# A minibinder at the strand edge of a CarD-like domain

Tyr47 of the target lies on an exposed β-strand, where it offers a binder both a backbone to pair with and an aromatic ring to pack against. It belongs to a CarD-like/TRCF RNAP-interacting domain-containing protein from Ruminococcus.

Target sequence: MFNTGEIIVYGSSGVYRVAEIGSITIKGCEGKDYYTLEPVFGSGTSYVPVDTSVFMRRVMTADEVNALIDRIPQISCSEFSGSSPRAVKEHYSASIKTHDTNELIGMIKQIWEKREHKKLSRIEQQYMEQAENLVNSEFSVALGIPRENVAEYIKKRISKIN

The starting design is a minibinder of 91 residues: GPKPGEKTKDVTIEYNGKLYNVIITIKKEAAERLKNQIDPESVSFHVIVIEYNLGGDILSILEKTMKVSELNKLSEDIADVIEFALEKLIQ

Computed backbone of the complex, before any changes:
Amino acid sequence: MFNTGEIIVYGSSGVYRVAEIGSITIKGCEGKDYYTLEPVFGSGTSYVPVDTSVFMRRVMTADEVNALIDRIPQISCSEFSGSSPRAVKEHYSASIKTHDTNELIGMIKQIWEKREHKKLSRIEQQYMEQAENLVNSEFSVALGIPRENVAEYIKKRISKIN
Amino acid sequence: GPKPGEKTKDVTIEYNGKLYNVIITIKKEAAERLKNQIDPESVSFHVIVIEYNLGGDILSILEKTMKVSELNKLSEDIADVIEFALEKLIQ
Repeated sequence: MFNTGEIIVYGSSGVYRVAEIGSITIKGCEGKDYYTLEPVFGSGTSYVPVDTSVFMRRVMTADEVNALIDRIPQISCSEFSGSSPRAVKEHYSASIKTHDTNELIGMIKQIWEKREHKKLSRIEQQYMEQAENLVNSEFSVALGIPRENVAEYIKKRISKIN
Repeated sequence: GPKPGEKTKDVTIEYNGKLYNVIITIKKEAAERLKNQIDPESVSFHVIVIEYNLGGDILSILEKTMKVSELNKLSEDIADVIEFALEKLIQ
């Protein structure tokens, strides 16, 4: 159960602010409570039941994000050798659907390693962008820095540890 | 970006066990007619409805320009979510 003003991760879509909790005017939903979710980045309002089965969690705190960043060098980067569009989709969409930031970072590292050796397909590029956007959006909110500055923040913090 | 003289509304709603992304584009004059109940059934708008299962898979896509009077030709759930989006647009 989330309160108005809280920032949450919703599904695989990104970060949202809980703007309102209450009934909405649509047939069959009288007496049901809905979250009104405003995206932190971009546009489009989402209306979801408070008892939705879609994944929701609070955005990590700055301390949690910093601890995760410090662990990034130790996050394993397993190999994936599939090349057909279906195999690529099945592999990377499964990683995103875990809703686990460690899995997303592992996925990003895996795609970076692949890109070092050959050009990414369009579908691989799309999954890379989706995963990067999910991580950068949450870290931006948690750290209180612009989304475009997250990558540099991560680099600097990892460099200090070494 | 939004065109001059047009109004756009983008909503997503979980409804009857599915997710709907509804995007409406309408002329500002037509939005005012709808808001003020001036011949509302003749109001025309462009709409995109993307229907998903709760796992995020696309089930259907509707894209068309239509009149309010034509909503009764659509499935009940699709019509319901378009009406919801229209109401949010005119507020």

All structures and binding outcomes described here are computed, and none has been measured.

In the starting model, the binder's first strand, Asp10 to Tyr15, pairs with the backbone of target Thr45 and Tyr47. Its third helix lies against the target loop carrying Ile24, Ile26 and Lys27. Each mutant is made from the best design so far, called the template, and compared with it.

## The margins of the interface and the third helix

With the starting design as the baseline, K9P sharply lowers predicted affinity. Neither lysine nor proline holds a steady target contact at this loop position just before the first strand. The pose nevertheless shifts, separating binder Asp10 from target Gly44 and binder Ile13 from target Ile24 and Ile26. Proline restricts the backbone and may, in this background, alter how the strand approaches the target.

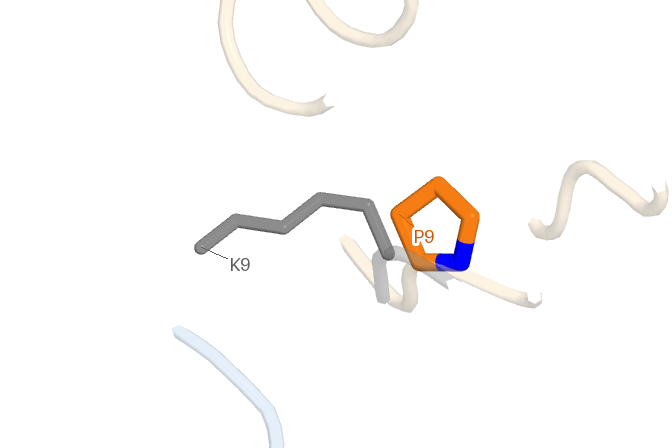
The site of K9P, with the old side chain gray and the new one orange; target residues, blue in close-ups, are too distant to be drawn here. Here and below, any dashes link polar atoms that lie close in one sampled model; the text goes by what most predictions agree on, which may be fewer bonds.

M66I in the binder is expected to raise affinity for the target. Position 66, on the fourth strand, makes no lasting target contact with either side chain, so the contacts do not explain the gain. The preference of β-branched residues for strands may contribute. M66I is carried forward.

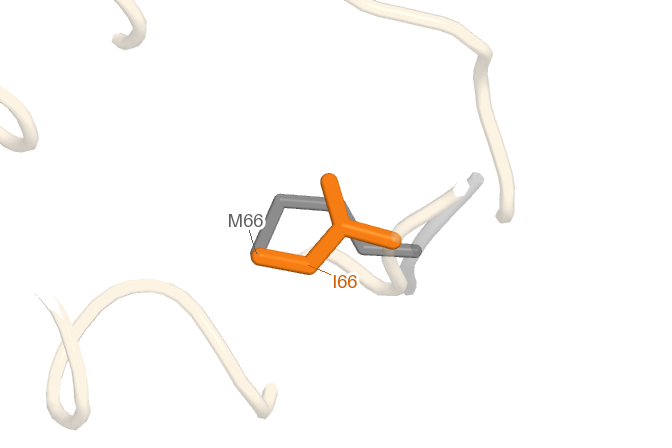
The site of M66I, with no target residue near enough to be drawn.

Carrying D80N, the binder is predicted to bind the target more readily. Aspartate and asparagine both rest against target Ile26 from the third helix, and binder Tyr15 now also packs against target Lys27. A neutral amide is plausibly easier than a carboxylate to place beside a hydrophobic side chain. D80N joins the template.

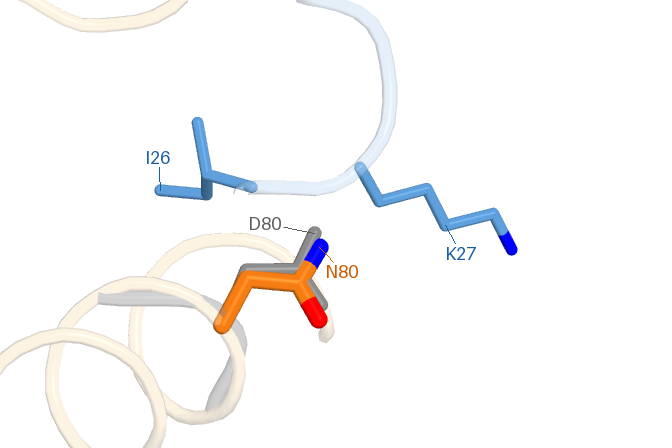
D80N beside target Ile26 and Lys27.

## The paired strand and its neighbours

If the binder acquires D10N+E14Q, the modelled complex is less stable. Both first-strand positions keep their backbone hydrogen bonds, and Gln14 still bonds to target Thr52 and lies against Pro49, but it lacks the packing of Glu14 against target Val48. That loss or the removal of two negative charges could be responsible, and the two mutations cannot be separated.

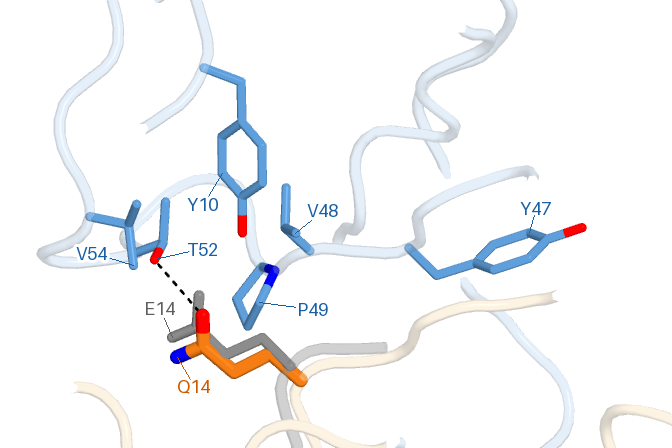
E14Q among target Tyr10, Tyr47, Val48, Pro49, Thr52 and Val54.

With T12W+F84L in place, predicted engagement of the target is far worse than with the template. Binder Thr12 normally pairs with target Thr45 and Tyr47 and touches Ser46, while binder Phe84 covers target Ile24, Ile26 and Tyr47. The mutant adopts a different pose in which neither new residue keeps a steady contact. Tryptophan may crowd the strand edge, or leucine may underfill the hydrophobic patch.

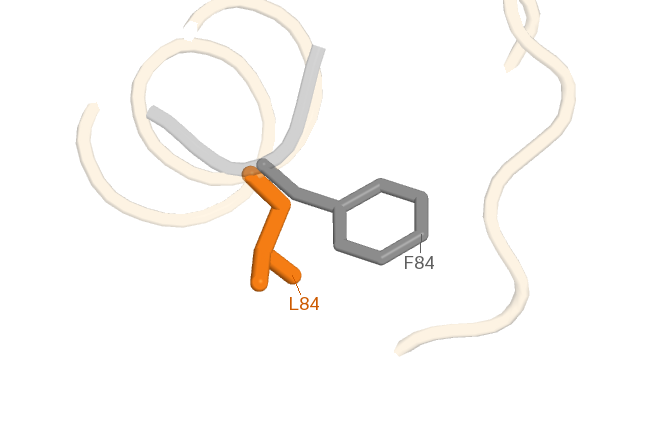
F84L, with the old binder laid onto the new pose and no target residue close enough to be drawn.

Relative to the template, T8E+L19I raises computed affinity. Loop position 8 has no steady target contact before or after. On the second strand, Leu19 only grazes target Tyr10, whereas Ile19 grazes both Tyr10 and Val54. These marginal contacts do not establish which mutation helps, and both are kept.

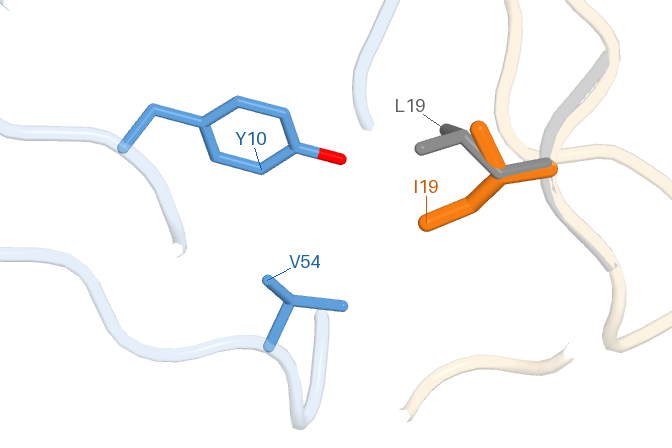
L19I near target Tyr10 and Val54.

## The helix against the target loop

V81N is expected to lower affinity for the target. Val81 on the third helix makes only glancing contact with target Ile26, and Asn81 has no steady contact in a complex that is now posed differently. A polar residue here may disturb the packing that positions the helix.

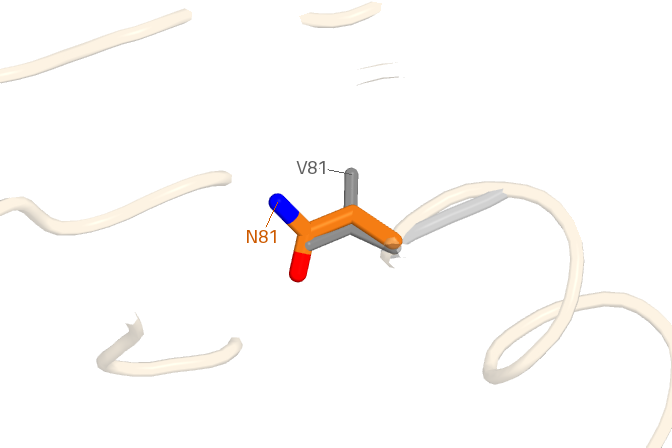
V81N, with the old binder superimposed on the new pose and no target residue in drawing range.

Given G55E+N80I, the binder is predicted to bind much less readily. Loop position 55 brushes target Lys97 as either glycine or glutamate. Ile80 keeps the contact with target Ile26 and adds Lys27, but binder Ile13 loses its own contact with Ile26. The cost could lie in this repacking or in the loss of a flexible glycine.

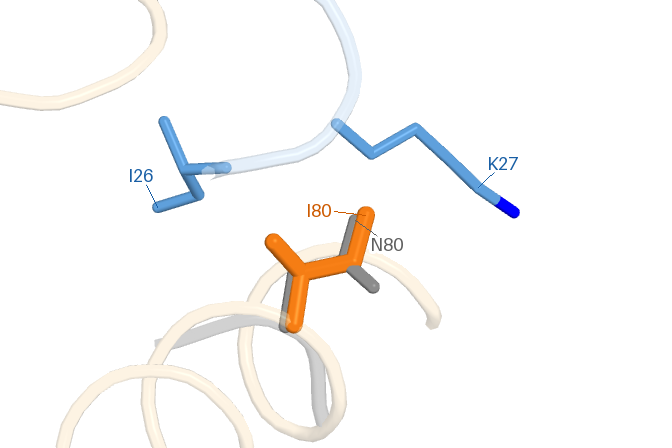
N80I against target Ile26 and Lys27.

Once the binder acquires K88L, the modelled complex is much less stable. Lys88 lies against target Tyr47, whereas Leu88 finds no steady partner. Further along the helix, binder Glu76 loses its salt bridge to target Lys27, and binder Asn80 leaves target Ile26. The long lysine chain probably reaches the ring in a way that shorter, branched leucine cannot.

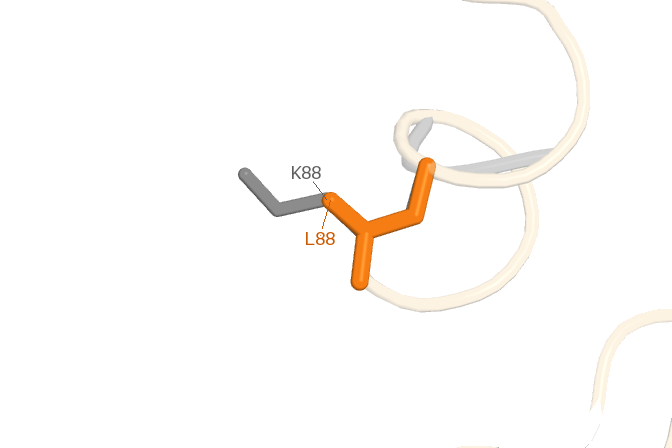
K88L, with the old binder overlaid on the new pose and no target residue near enough to show.

## The strand centre and the salt bridge

With T12Y in place, the target is engaged far less well in the prediction. Tyr12 retains the backbone bonds to target Thr45 and Tyr47 and the packing against Ser46, and it even reaches Gly44. The contacts therefore do not explain the loss, although a bulky ring may fit poorly beside the paired strands.

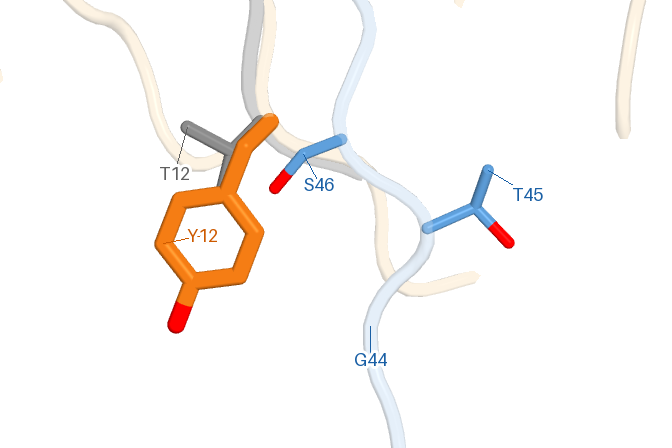
T12Y alongside target Gly44, Thr45 and Ser46.

Against the same template, T12A lowers predicted affinity. Alanine also preserves the backbone pairing and the contact with target Ser46, so excess bulk cannot be the whole explanation at this position. Threonine's β-branched shape may help hold the strand extended.

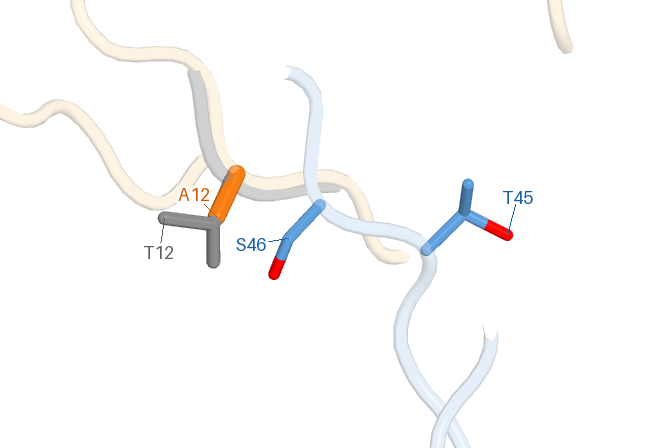
T12A opposite target Thr45 and Ser46.

E76M in the binder is expected to lower affinity greatly. Methionine cannot replace the salt bridge from Glu76 to target Lys27 and makes no steady contact of its own. Binder Asn80 also comes away from target Ile26, suggesting that the charge pair helps tether the third helix to the target loop.

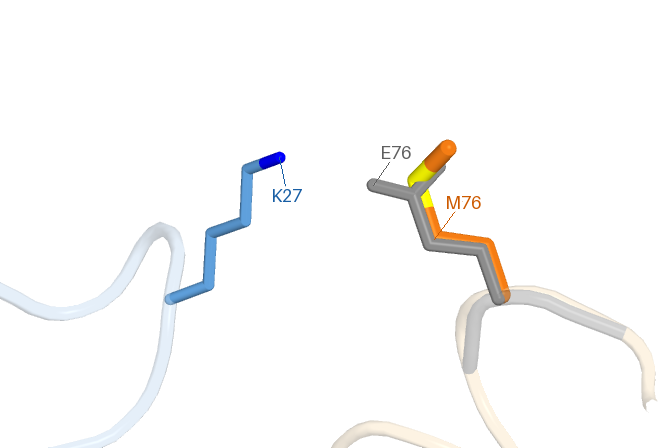
E76M near target Lys27.

## The entry loop and the first strand

Carrying K9P, the current template is predicted to bind the target more readily. Lys9 has no steady contact, while Pro9 lightly touches target Ser43 and Gly44. Binder Glu8 gains hydrogen bonds to the backbone and side chain of target Ser43, although binder Asp10 no longer packs against Gly44. The same mutation is strongly unfavourable in the starting design, which has Thr8. Proline may thus help by positioning a glutamate, though the two backgrounds also differ at positions 19, 66 and 80. K9P is retained.

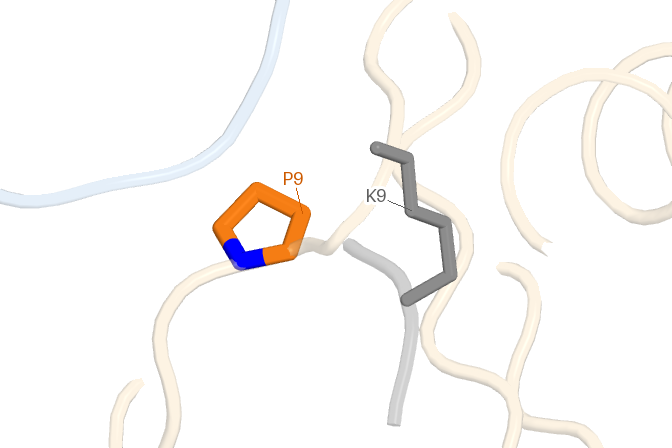
K9P in the later template, with the old binder laid onto the new pose and no target residue close enough to be drawn.

Should the binder acquire E8K, the computed complex becomes much less stable. Glu8 packs against target Gly42 and bonds to Ser43, and Lys8 does neither. The pose shifts, taking binder Ile13 and Asn80 off target Ile26 and breaking the salt bridge to target Lys27. This fits a need for a hydrogen-bond acceptor at position 8 in this template.

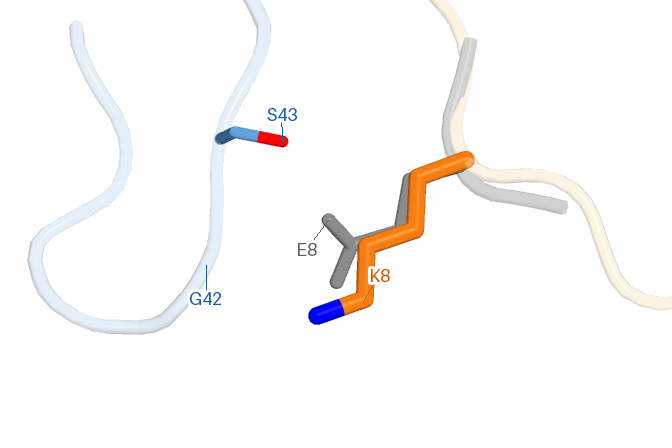
E8K beside target Gly42 and Ser43.

With T12S+G55E in place, predicted engagement falls far below that of the template. Ser12 keeps the contacts of threonine, Glu55 still only skims target Lys97, and binder Glu87 gains a hydrogen bond to target Thr25, so no lost contact accounts for the result. Serine lacks β-branching and glutamate may strain the glycine loop, but neither mutation is tested alone.

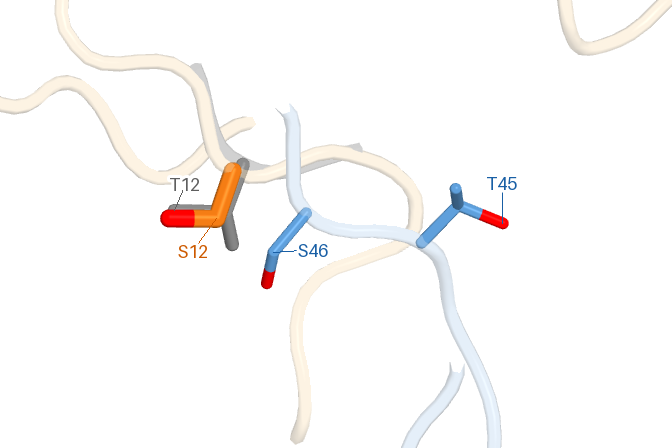
T12S opposite target Thr45 and Ser46.

## The interface as a whole

The best design carries T8E+K9P+L19I+M66I+D80N and is predicted to bind far better than the start, with a confidently modelled interface.

Final sequence: GPKPGEKEPDVTIEYNGKIYNVIITIKKEAAERLKNQIDPESVSFHVIVIEYNLGGDILSILEKTIKVSELNKLSEDIANVIEFALEKLIQ

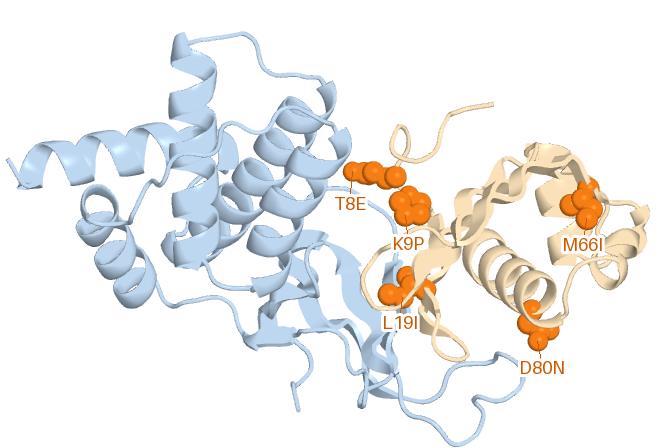
The final complex, with the target pale blue, the binder pale orange and side chains that differ from the start shown as orange spheres.

The predictions favour a binder strand paired with target Thr45 and Tyr47, with threonine at position 12 in preference to larger or smaller residues. Binder Val11, Ile13, Tyr15 and Phe84 supply aliphatic and aromatic cover for the surface around target Ile26 and Tyr47, while binder Glu14 bonds to target Thr52. On the helix, the favoured residues are an acid at 76 for target Lys27, a neutral amide at 80, nonpolar valine at 81 and a long lysine at 88 against target Tyr47. Ahead of the strand, Glu8 accepts hydrogen bonds from target Ser43, and Pro9 is favoured only in the background that includes it. Isoleucine is preferred at 66, away from the interface.

The predictions argue against reversing the charge at 8, removing the salt bridge at 76, making 81 polar or placing leucine at 88. Less certainly, because the evidence comes from paired mutations, they also disfavour replacing Gly55, shrinking Phe84 and neutralising Asp10 and Glu14 together.